# Fitting a helical minibinder to a Mur ligase-like protein

How do you cover a protein surface that is oily in one place and charged right next door? Leucines and aromatic rings offer nonpolar contact, but the acids and bases around them need water or a polar partner. That is the problem at this site on a Mur ligase-like protein from Frisingicoccus.

Here is the target: MKKNTSGFKDSILKWIKGGKTAEEAFEHIQRPEKLVFITGTKGKTTVLKLVGHVLRESGRDFMWNITGEDETESPVSVLRAGKSISGQSGCGLALMEVDEREIRHICSKIAPDLLVYTNAYSNYWDQKGSLEGVEKGVDMSAFENIKMISNEGKDKIVSVDTAKMTLVLQMAEKMEIYRLLGCTKADLDNEVLAIELLYQLGLTYEEIAAALDSAEPFTICRHVDTVGSKKVFMCRGEEQSPAVCAHVLEWIGRQSDDCAVVLMDYKQKEQVRASENTAWLYEVDYTPLNRTGVRQVLTAGNRCYDYWLRLLLAGIHEERVTCALRPEDVVKLADIDEVENIYMIFTRETRAKAEEIKEHLLQRIKKEEGIK

And here is our starting binder, with 68 residues and three helices: REKIRRIARDVIQPLDQLRARLADMDEEEEIDATESFQSAVRDVVRGLSAEDRAELYELLRAAHRGER

Modelled complex:
Amino acid sequence: MKKNTSGFKDSILKWIKGGKTAEEAFEHIQRPEKLVFITGTKGKTTVLKLVGHVLRESGRDFMWNITGEDETESPVSVLRAGKSISGQSGCGLALMEVDEREIRHICSKIAPDLLVYTNAYSNYWDQKGSLEGVEKGVDMSAFENIKMISNEGKDKIVSVDTAKMTLVLQMAEKMEIYRLLGCTKADLDNEVLAIELLYQLGLTYEEIAAALDSAEPFTICRHVDTVGSKKVFMCRGEEQSPAVCAHVLEWIGRQSDDCAVVLMDYKQKEQVRASENTAWLYEVDYTPLNRTGVRQVLTAGNRCYDYWLRLLLAGIHEERVTCALRPEDVVKLADIDEVENIYMIFTRETRAKAEEIKEHLLQRIKKEEGIK
Amino acid sequence: REKIRRIARDVIQPLDQLRARLADMDEEEEIDATESFQSAVRDVVRGLSAEDRAELYELLRAAHRGER
């Protein structure tokens, strides 16, 4: 089997610097039947990953330029290679993330059938070339014949329910219910835009809604490390937040894996007893952890016994709960033989310790599975 | 009713006592205190029905909202 990805990346660097080489690159592209570009300031990768997930779950093949967790490849390189996510040639659908600074140039060379802009349409055009700004010589001709959609879906949101994890949208013909993937304004905007794009691609409500049930929540589980047969998920909130924790737990409860869950999403302070309001424990629904595949729940740190009590009240069997007053003890107390996946739930304040525990867990897994 | 309020006190008081002591304890004292806390509370919580557990939850929730 032959890998050509490094050659494409090297060629792109030459193309960018050469100019003339870039034009030659575009000349050899076989245009797919449907070409979509996704651009904007923030949310491009989030929207593309969600759309890609739904396309996969609905049995549709496509090309895209995502290469890693936060990495993309040049749209030109992907289009020249012509291989779909399944490895097929001649795929009729391509969805490409394009840098906002490159979008005008690329569209002038190969116009997409649909341009998706993750910012609100009015903000984009007000900044780039309203009619009053055309005198500045901004070339708008690249976009004249391209259908565009943008993140203007705020008017469609009827309700957001973080307790039930539901999002209700008013679409043209009816109200539609979807699984809520995130709680921030950006999360909502990205989910709505992805749904709109999927309708433009011809998917049905039933296809979209079913696939969203298995979608990973936005921005909560940002990093996954794999060693042998096991994965460690780093699920982070920026601040201690009951809504973020509940979102992660609900997602874990929907999985079918055997797993351990580490709870350490507390504030780490020496004066914990005197000043901290712990009502946040009682604002989170922990009952999703009752799923039999959740083999172990480890409560870590200064709040480990507060978690312990809360989990017992949620009906979690005591034999599944392991308390680690010193968070580093999670490494030795985790029943890694019993689980495929470990989910670590932490905050900005506990991040450093959570990352240390993760690294030691990976080392322990390597040693016990005989991986160097 | 009155049984649940007693139970809430029997759970909240040991937890509050543990919280107050943790900052001043060495590692072995922390282990002993937490085992004592868990032993004192385990049988109370284990014996609760789903209805009683829900009521205890609400009493603990009210106690923790900063209404103390």

Every structure and every effect on binding that we discuss is computed, and none is measured.

The target presents a helix carrying Y305, W308, L309, L312 and L313, with Y282 on another helix. Its charged residues include K269, E283, D306, E318 and R326. At each step we mutate the binder and compare the result with the current lead, which begins as the starting design.

## E30N

We begin in binder helix 2 with E30N, and computed binding goes down sharply. The glutamate rests against target L325, while the asparagine variant yields no reliable model of the complex. Asparagine is shorter and less comfortable in a helix, which may matter, but we have no new contacts to check that against. We keep E30.

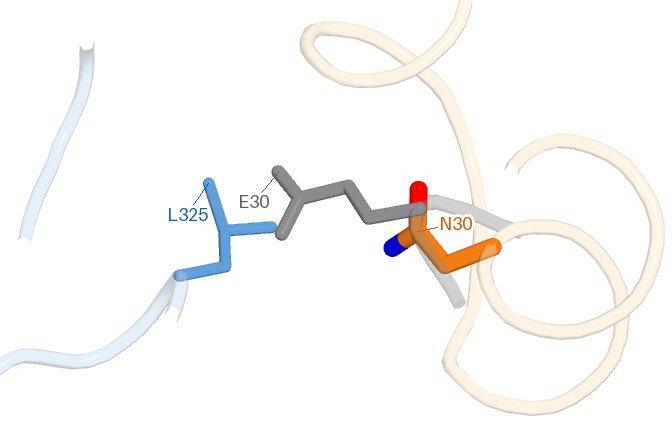
E30N beside target L325, with the old side chain in gray, the new one in orange and the target's residues in blue. Dashes in these pictures mark polar contacts in a single prediction; only those that persist from model to model count as bonds in the text.

## R65N

With R65N, in the loop after binder helix 3, computed binding hardly moves. Arginine and asparagine both merely graze target N277, A279 and E283, so there seems to be little to lose. The lead is unchanged.

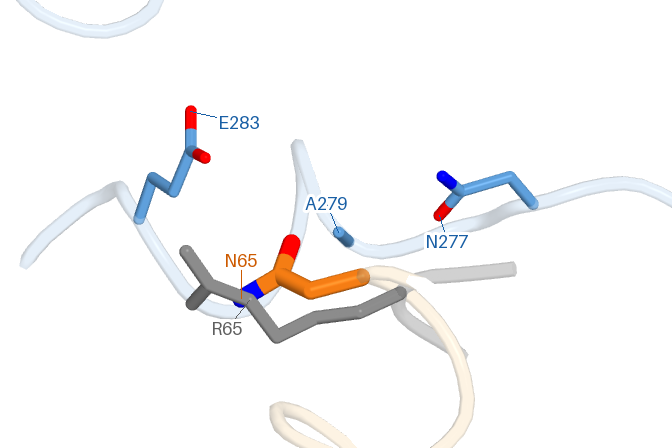
R65N with target N277, A279 and E283.

## A23Y

A23Y, in helix 1, is computed to be unfavorable. The alanine has no lasting contact with the target, whereas the tyrosine reaches target N302. Notice that adding a contact need not help. Perhaps a bulky ring is awkward at this polar edge, though the contacts alone don't explain the loss. Alanine stays.

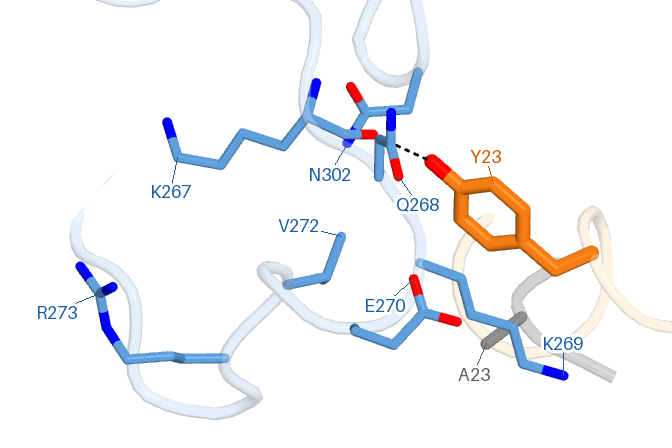
A23Y with nearby target residues, including K269, R273 and N302.

## R61I

Over in helix 3 we make R61I, and computed binding goes up. The arginine lies against target Y282, and the isoleucine touches both Y282 and E283. Elsewhere, binder H64 gains a backbone-to-backbone hydrogen bond with target T278, while binder Y57 loses contact with Y282.

A compact nonpolar side chain plausibly covers the ring with less flexibility to give up than arginine. R61I enters the current lead.

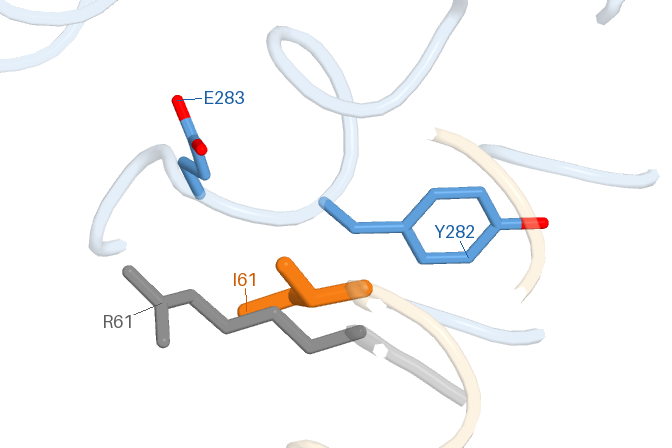
R61I with target Y282 and E283.

## T34V

T34V, in helix 2, is computed to be favorable. Threonine and valine both sit against target Y305. They have nearly the same shape, but a methyl replaces the hydroxyl, and I infer that the ring prefers a nonpolar neighbor.

Other contacts shift too, and may contribute. Binder R19 gains a hydrogen bond to target T278 and contact with Y305, and the backbone of binder M25 bonds to target K269. Meanwhile binder L15 leaves target D306, and binder L22 leaves target L325. We carry T34V forward.

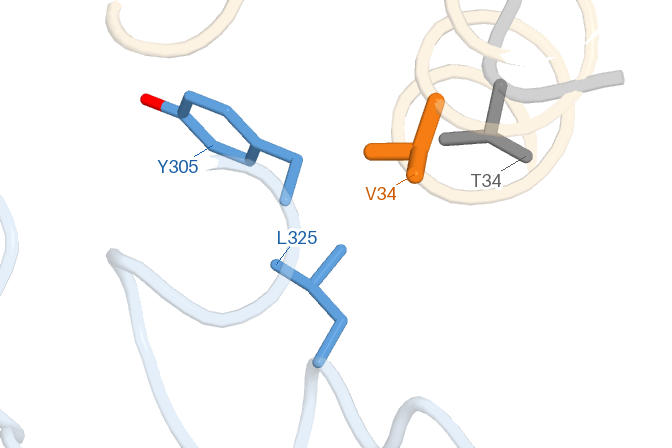
T34V with target Y305 and L325.

## Y57V

Computed binding goes up with Y57V, in helix 3. In the current lead, the tyrosine leans on target R310. Valine keeps that contact and adds target L313. Binder V45 now meets L313 as well, and binder R53 hydrogen-bonds to its backbone.

One reading is that removing the large ring lets the binder settle around that leucine. The current lead becomes R61I/T34V/Y57V.

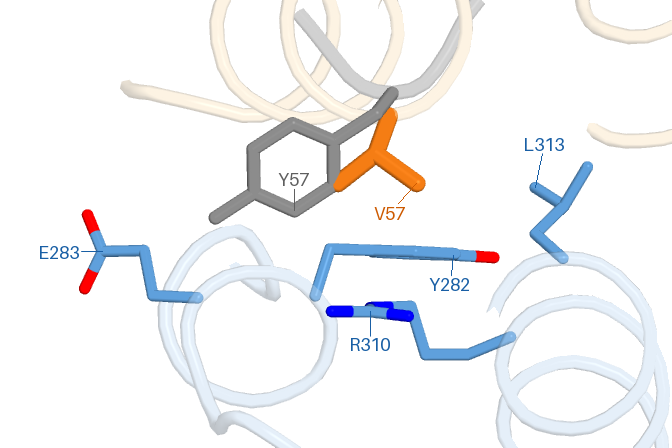
Y57V with target Y282, E283, R310 and L313.

## R53K

R53K, also in helix 3, is computed to be neutral. Lysine preserves arginine's contact with target L313 but lacks its hydrogen bond to the backbone. That suggests the bond is dispensable, even though it appeared alongside the previous gain. We retain R53.

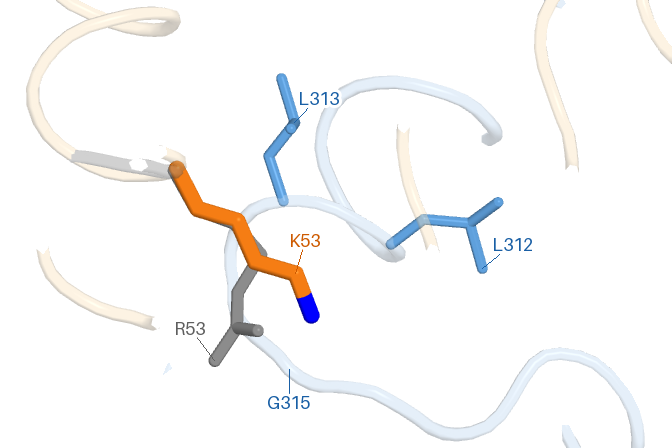
R53K with target L312, L313 and G315.

## L60E

For L60E, in the same helix, computed binding stays about level. Leucine touches target Y282 and L309, and glutamate keeps only Y282. Binder R19 also stops resting on target T278, binder V45 leaves L313, and binder H64 loses its backbone bond to T278.

You might expect a penalty for all that, and the contacts don't explain its absence. L60 remains in the lead.

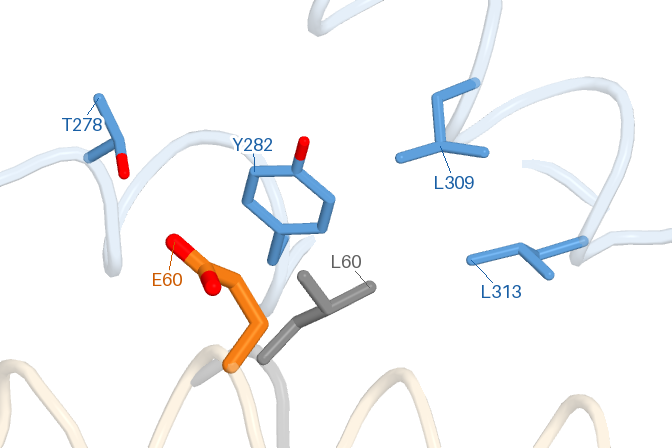
L60E with target T278, Y282, L309 and L313.

## E27Q

E27Q, in helix 2, makes no real difference to computed binding. The glutamate lies along target R326 and forms a salt bridge with it. Glutamine keeps the contact without the charge. Salt bridges exposed to water often contribute little, and that may be the case here. We keep the glutamate.

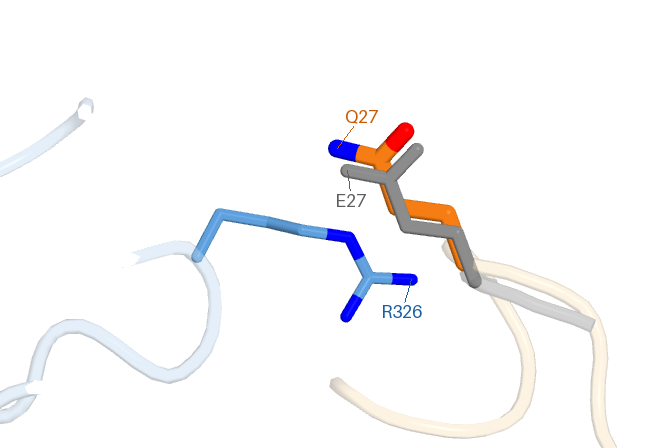
E27Q with target R326.

## E27D

At the same position, E27D is also computed to be neutral. The shorter acid gives up the salt bridge and only brushes target K269 and R326, while binder R68 picks up target N277. Taken with the glutamine, this suggests that neither charge nor full reach is essential here. The lead stands.

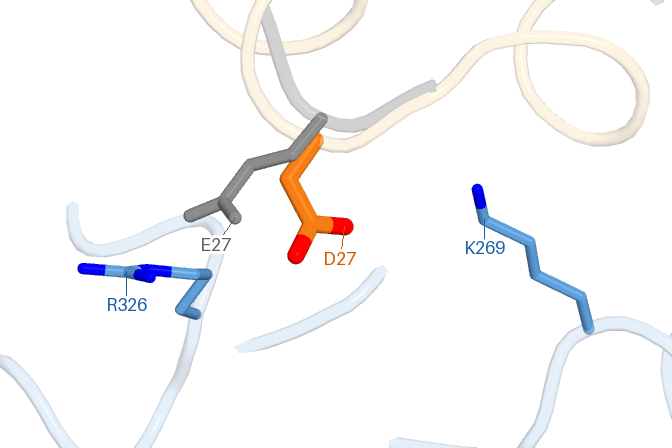
E27D with target K269 and R326.

## L15A

When we make L15A in helix 1, computed binding goes down. The leucine touches target Y305, but alanine holds no consistent contact. Binder R19 also loses its hydrogen bond to target T278 and its contacts with T278 and Y305. Binder H64 gains a hydrogen bond to T278 and contacts with target A279 and Y282, apparently too little to compensate.

The leucine probably both covers the ring and helps position its neighbor R19. We keep it.

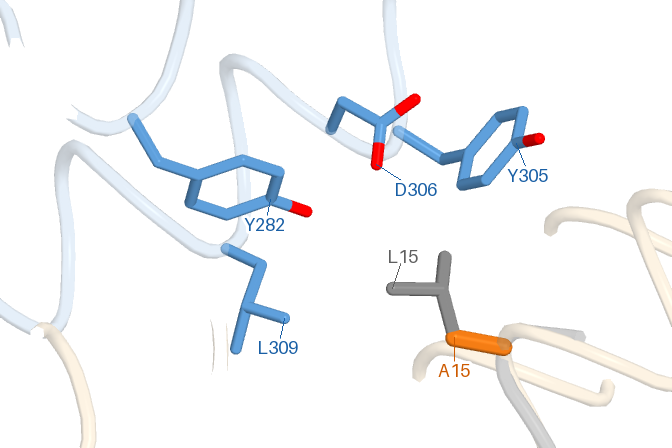
L15A with target Y282, Y305, D306 and L309.

## H64I

H64I, in helix 3, leaves computed binding much as it was. The backbone bond to target T278 gives way to isoleucine contacts with T278, A279 and Y282. Binder R19 gains a hydrogen bond to the backbone of target E276, while binder L60 loses target L309. This looks like an even trade, and histidine stays.

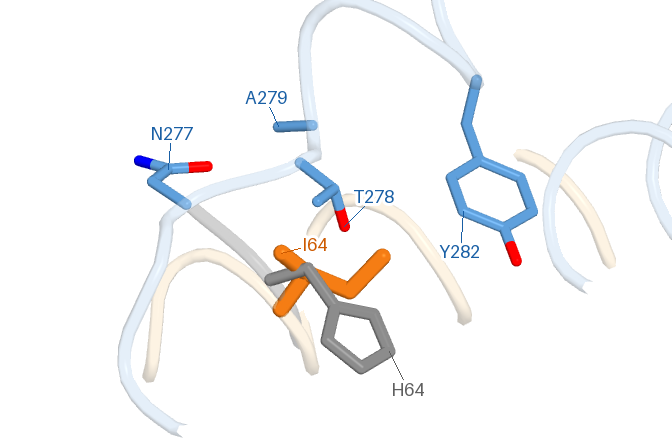
H64I with target N277, T278, A279 and Y282.

## V41M

In helix 2, V41M is computed to be neither favorable nor unfavorable. Both side chains rest on target W308, and binder R53 loses its hydrogen bond to the backbone of target L313. The tryptophan seems to accept either nonpolar partner, with no reward for extra length. We stay with valine.

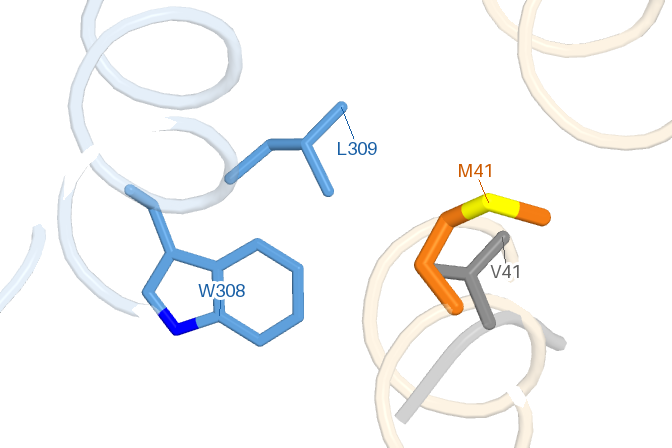
V41M with target W308 and L309.

## E30M

Returning to position 30 with E30M, we find computed binding essentially unchanged. In the current lead, the glutamate touches target L325 and also forms a salt bridge with target K269. Methionine keeps only L325, which binder I31 now contacts too.

Compare asparagine, which also removes the charge but is computed to be very unfavorable. Length or helix preference may therefore matter more than charge, although the two mutations are made in different leads. E30 is retained.

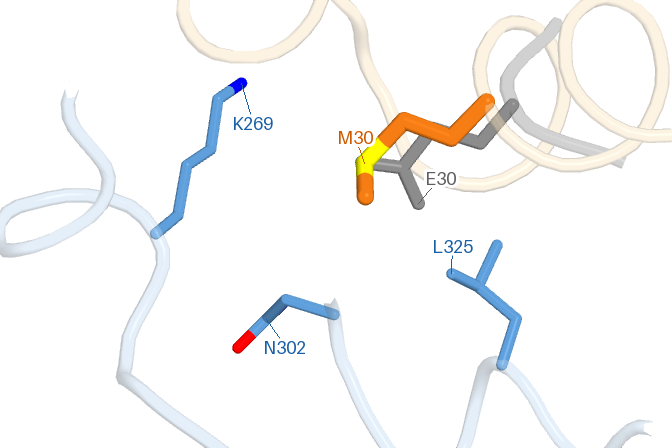
E30M with target K269, N302 and L325.

## R46Y

Computed binding holds steady with R46Y, in helix 2. Arginine forms a salt bridge with target E318. Tyrosine instead lies against target L312 and E318 and hydrogen-bonds to the backbone of E318. The two arrangements appear comparable, and we keep arginine.

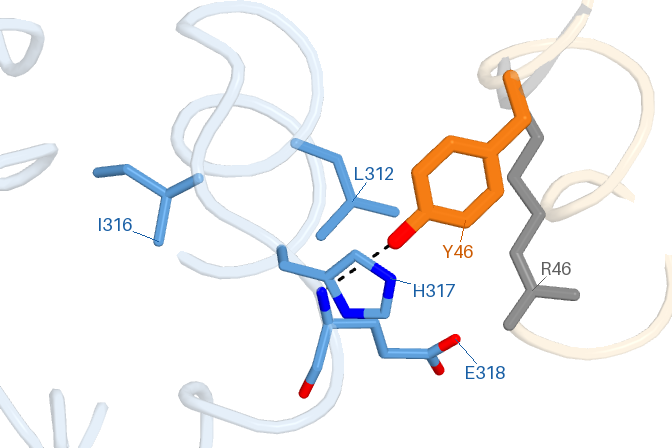
R46Y with target L312, I316, H317 and E318.

## V34L

V34L, in helix 2, is computed to be neutral. Leucine contacts target Y305 just as valine does. This fits the idea that the gain over threonine comes from nonpolar character, with further bulk adding nothing evident. Valine stays.

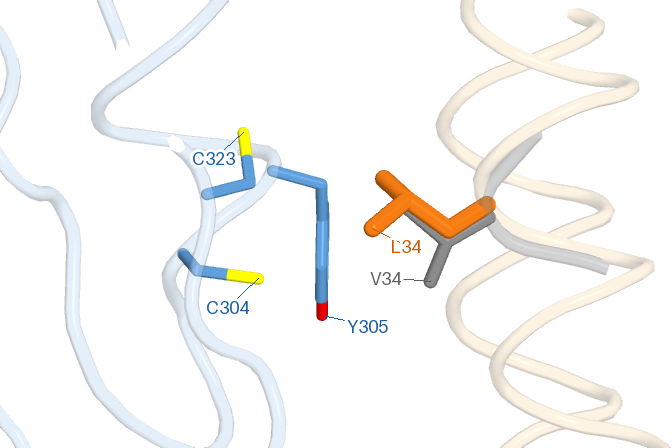
V34L with target C304, Y305 and C323.

## R61I/T34V/Y57V

The best design overall carries R61I/T34V/Y57V. Its computed binding is far better than that of the starting design, and its interface is predicted with confidence.

Here is its sequence: REKIRRIARDVIQPLDQLRARLADMDEEEEIDAVESFQSAVRDVVRGLSAEDRAELVELLIAAHRGER

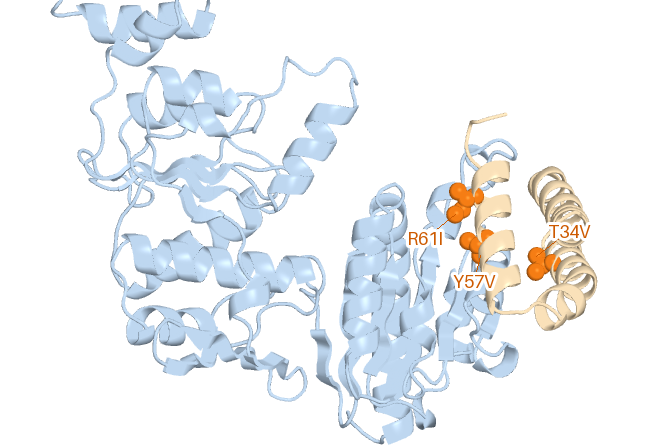
The whole final complex, with the target in pale blue, the binder in pale orange and the R61I/T34V/Y57V side chains as orange spheres.

So what does this target want? The predictions favor aliphatic side chains against its aromatic rings and leucines. That means leucine at binder position 15 and valine or leucine at 34 for target Y305, valine at 57 for target R310 and L313, and isoleucine at 61 for target Y282. Valine or methionine at 41 suits target W308. Binder V11, L18, L22, F37, V45 and L56 complete the modelled nonpolar surface, and R19 and R42 pair with target D306 and E318, but none of these is tested by mutation.

The predictions are more permissive about charge. Individual salt bridges from binder positions 27, 30 and 46 can be given up, and positions 53, 60, 64 and 65 each tolerate the substitution tried. Position 30 appears to need a long, helix-friendly side chain beside target L325, such as glutamate or methionine.

The predictions argue against asparagine at 30 above all, and also against trimming 15 to alanine or placing tyrosine at 23 or 57. They favor a binder that covers the target's nonpolar patches with side chains sized to fit.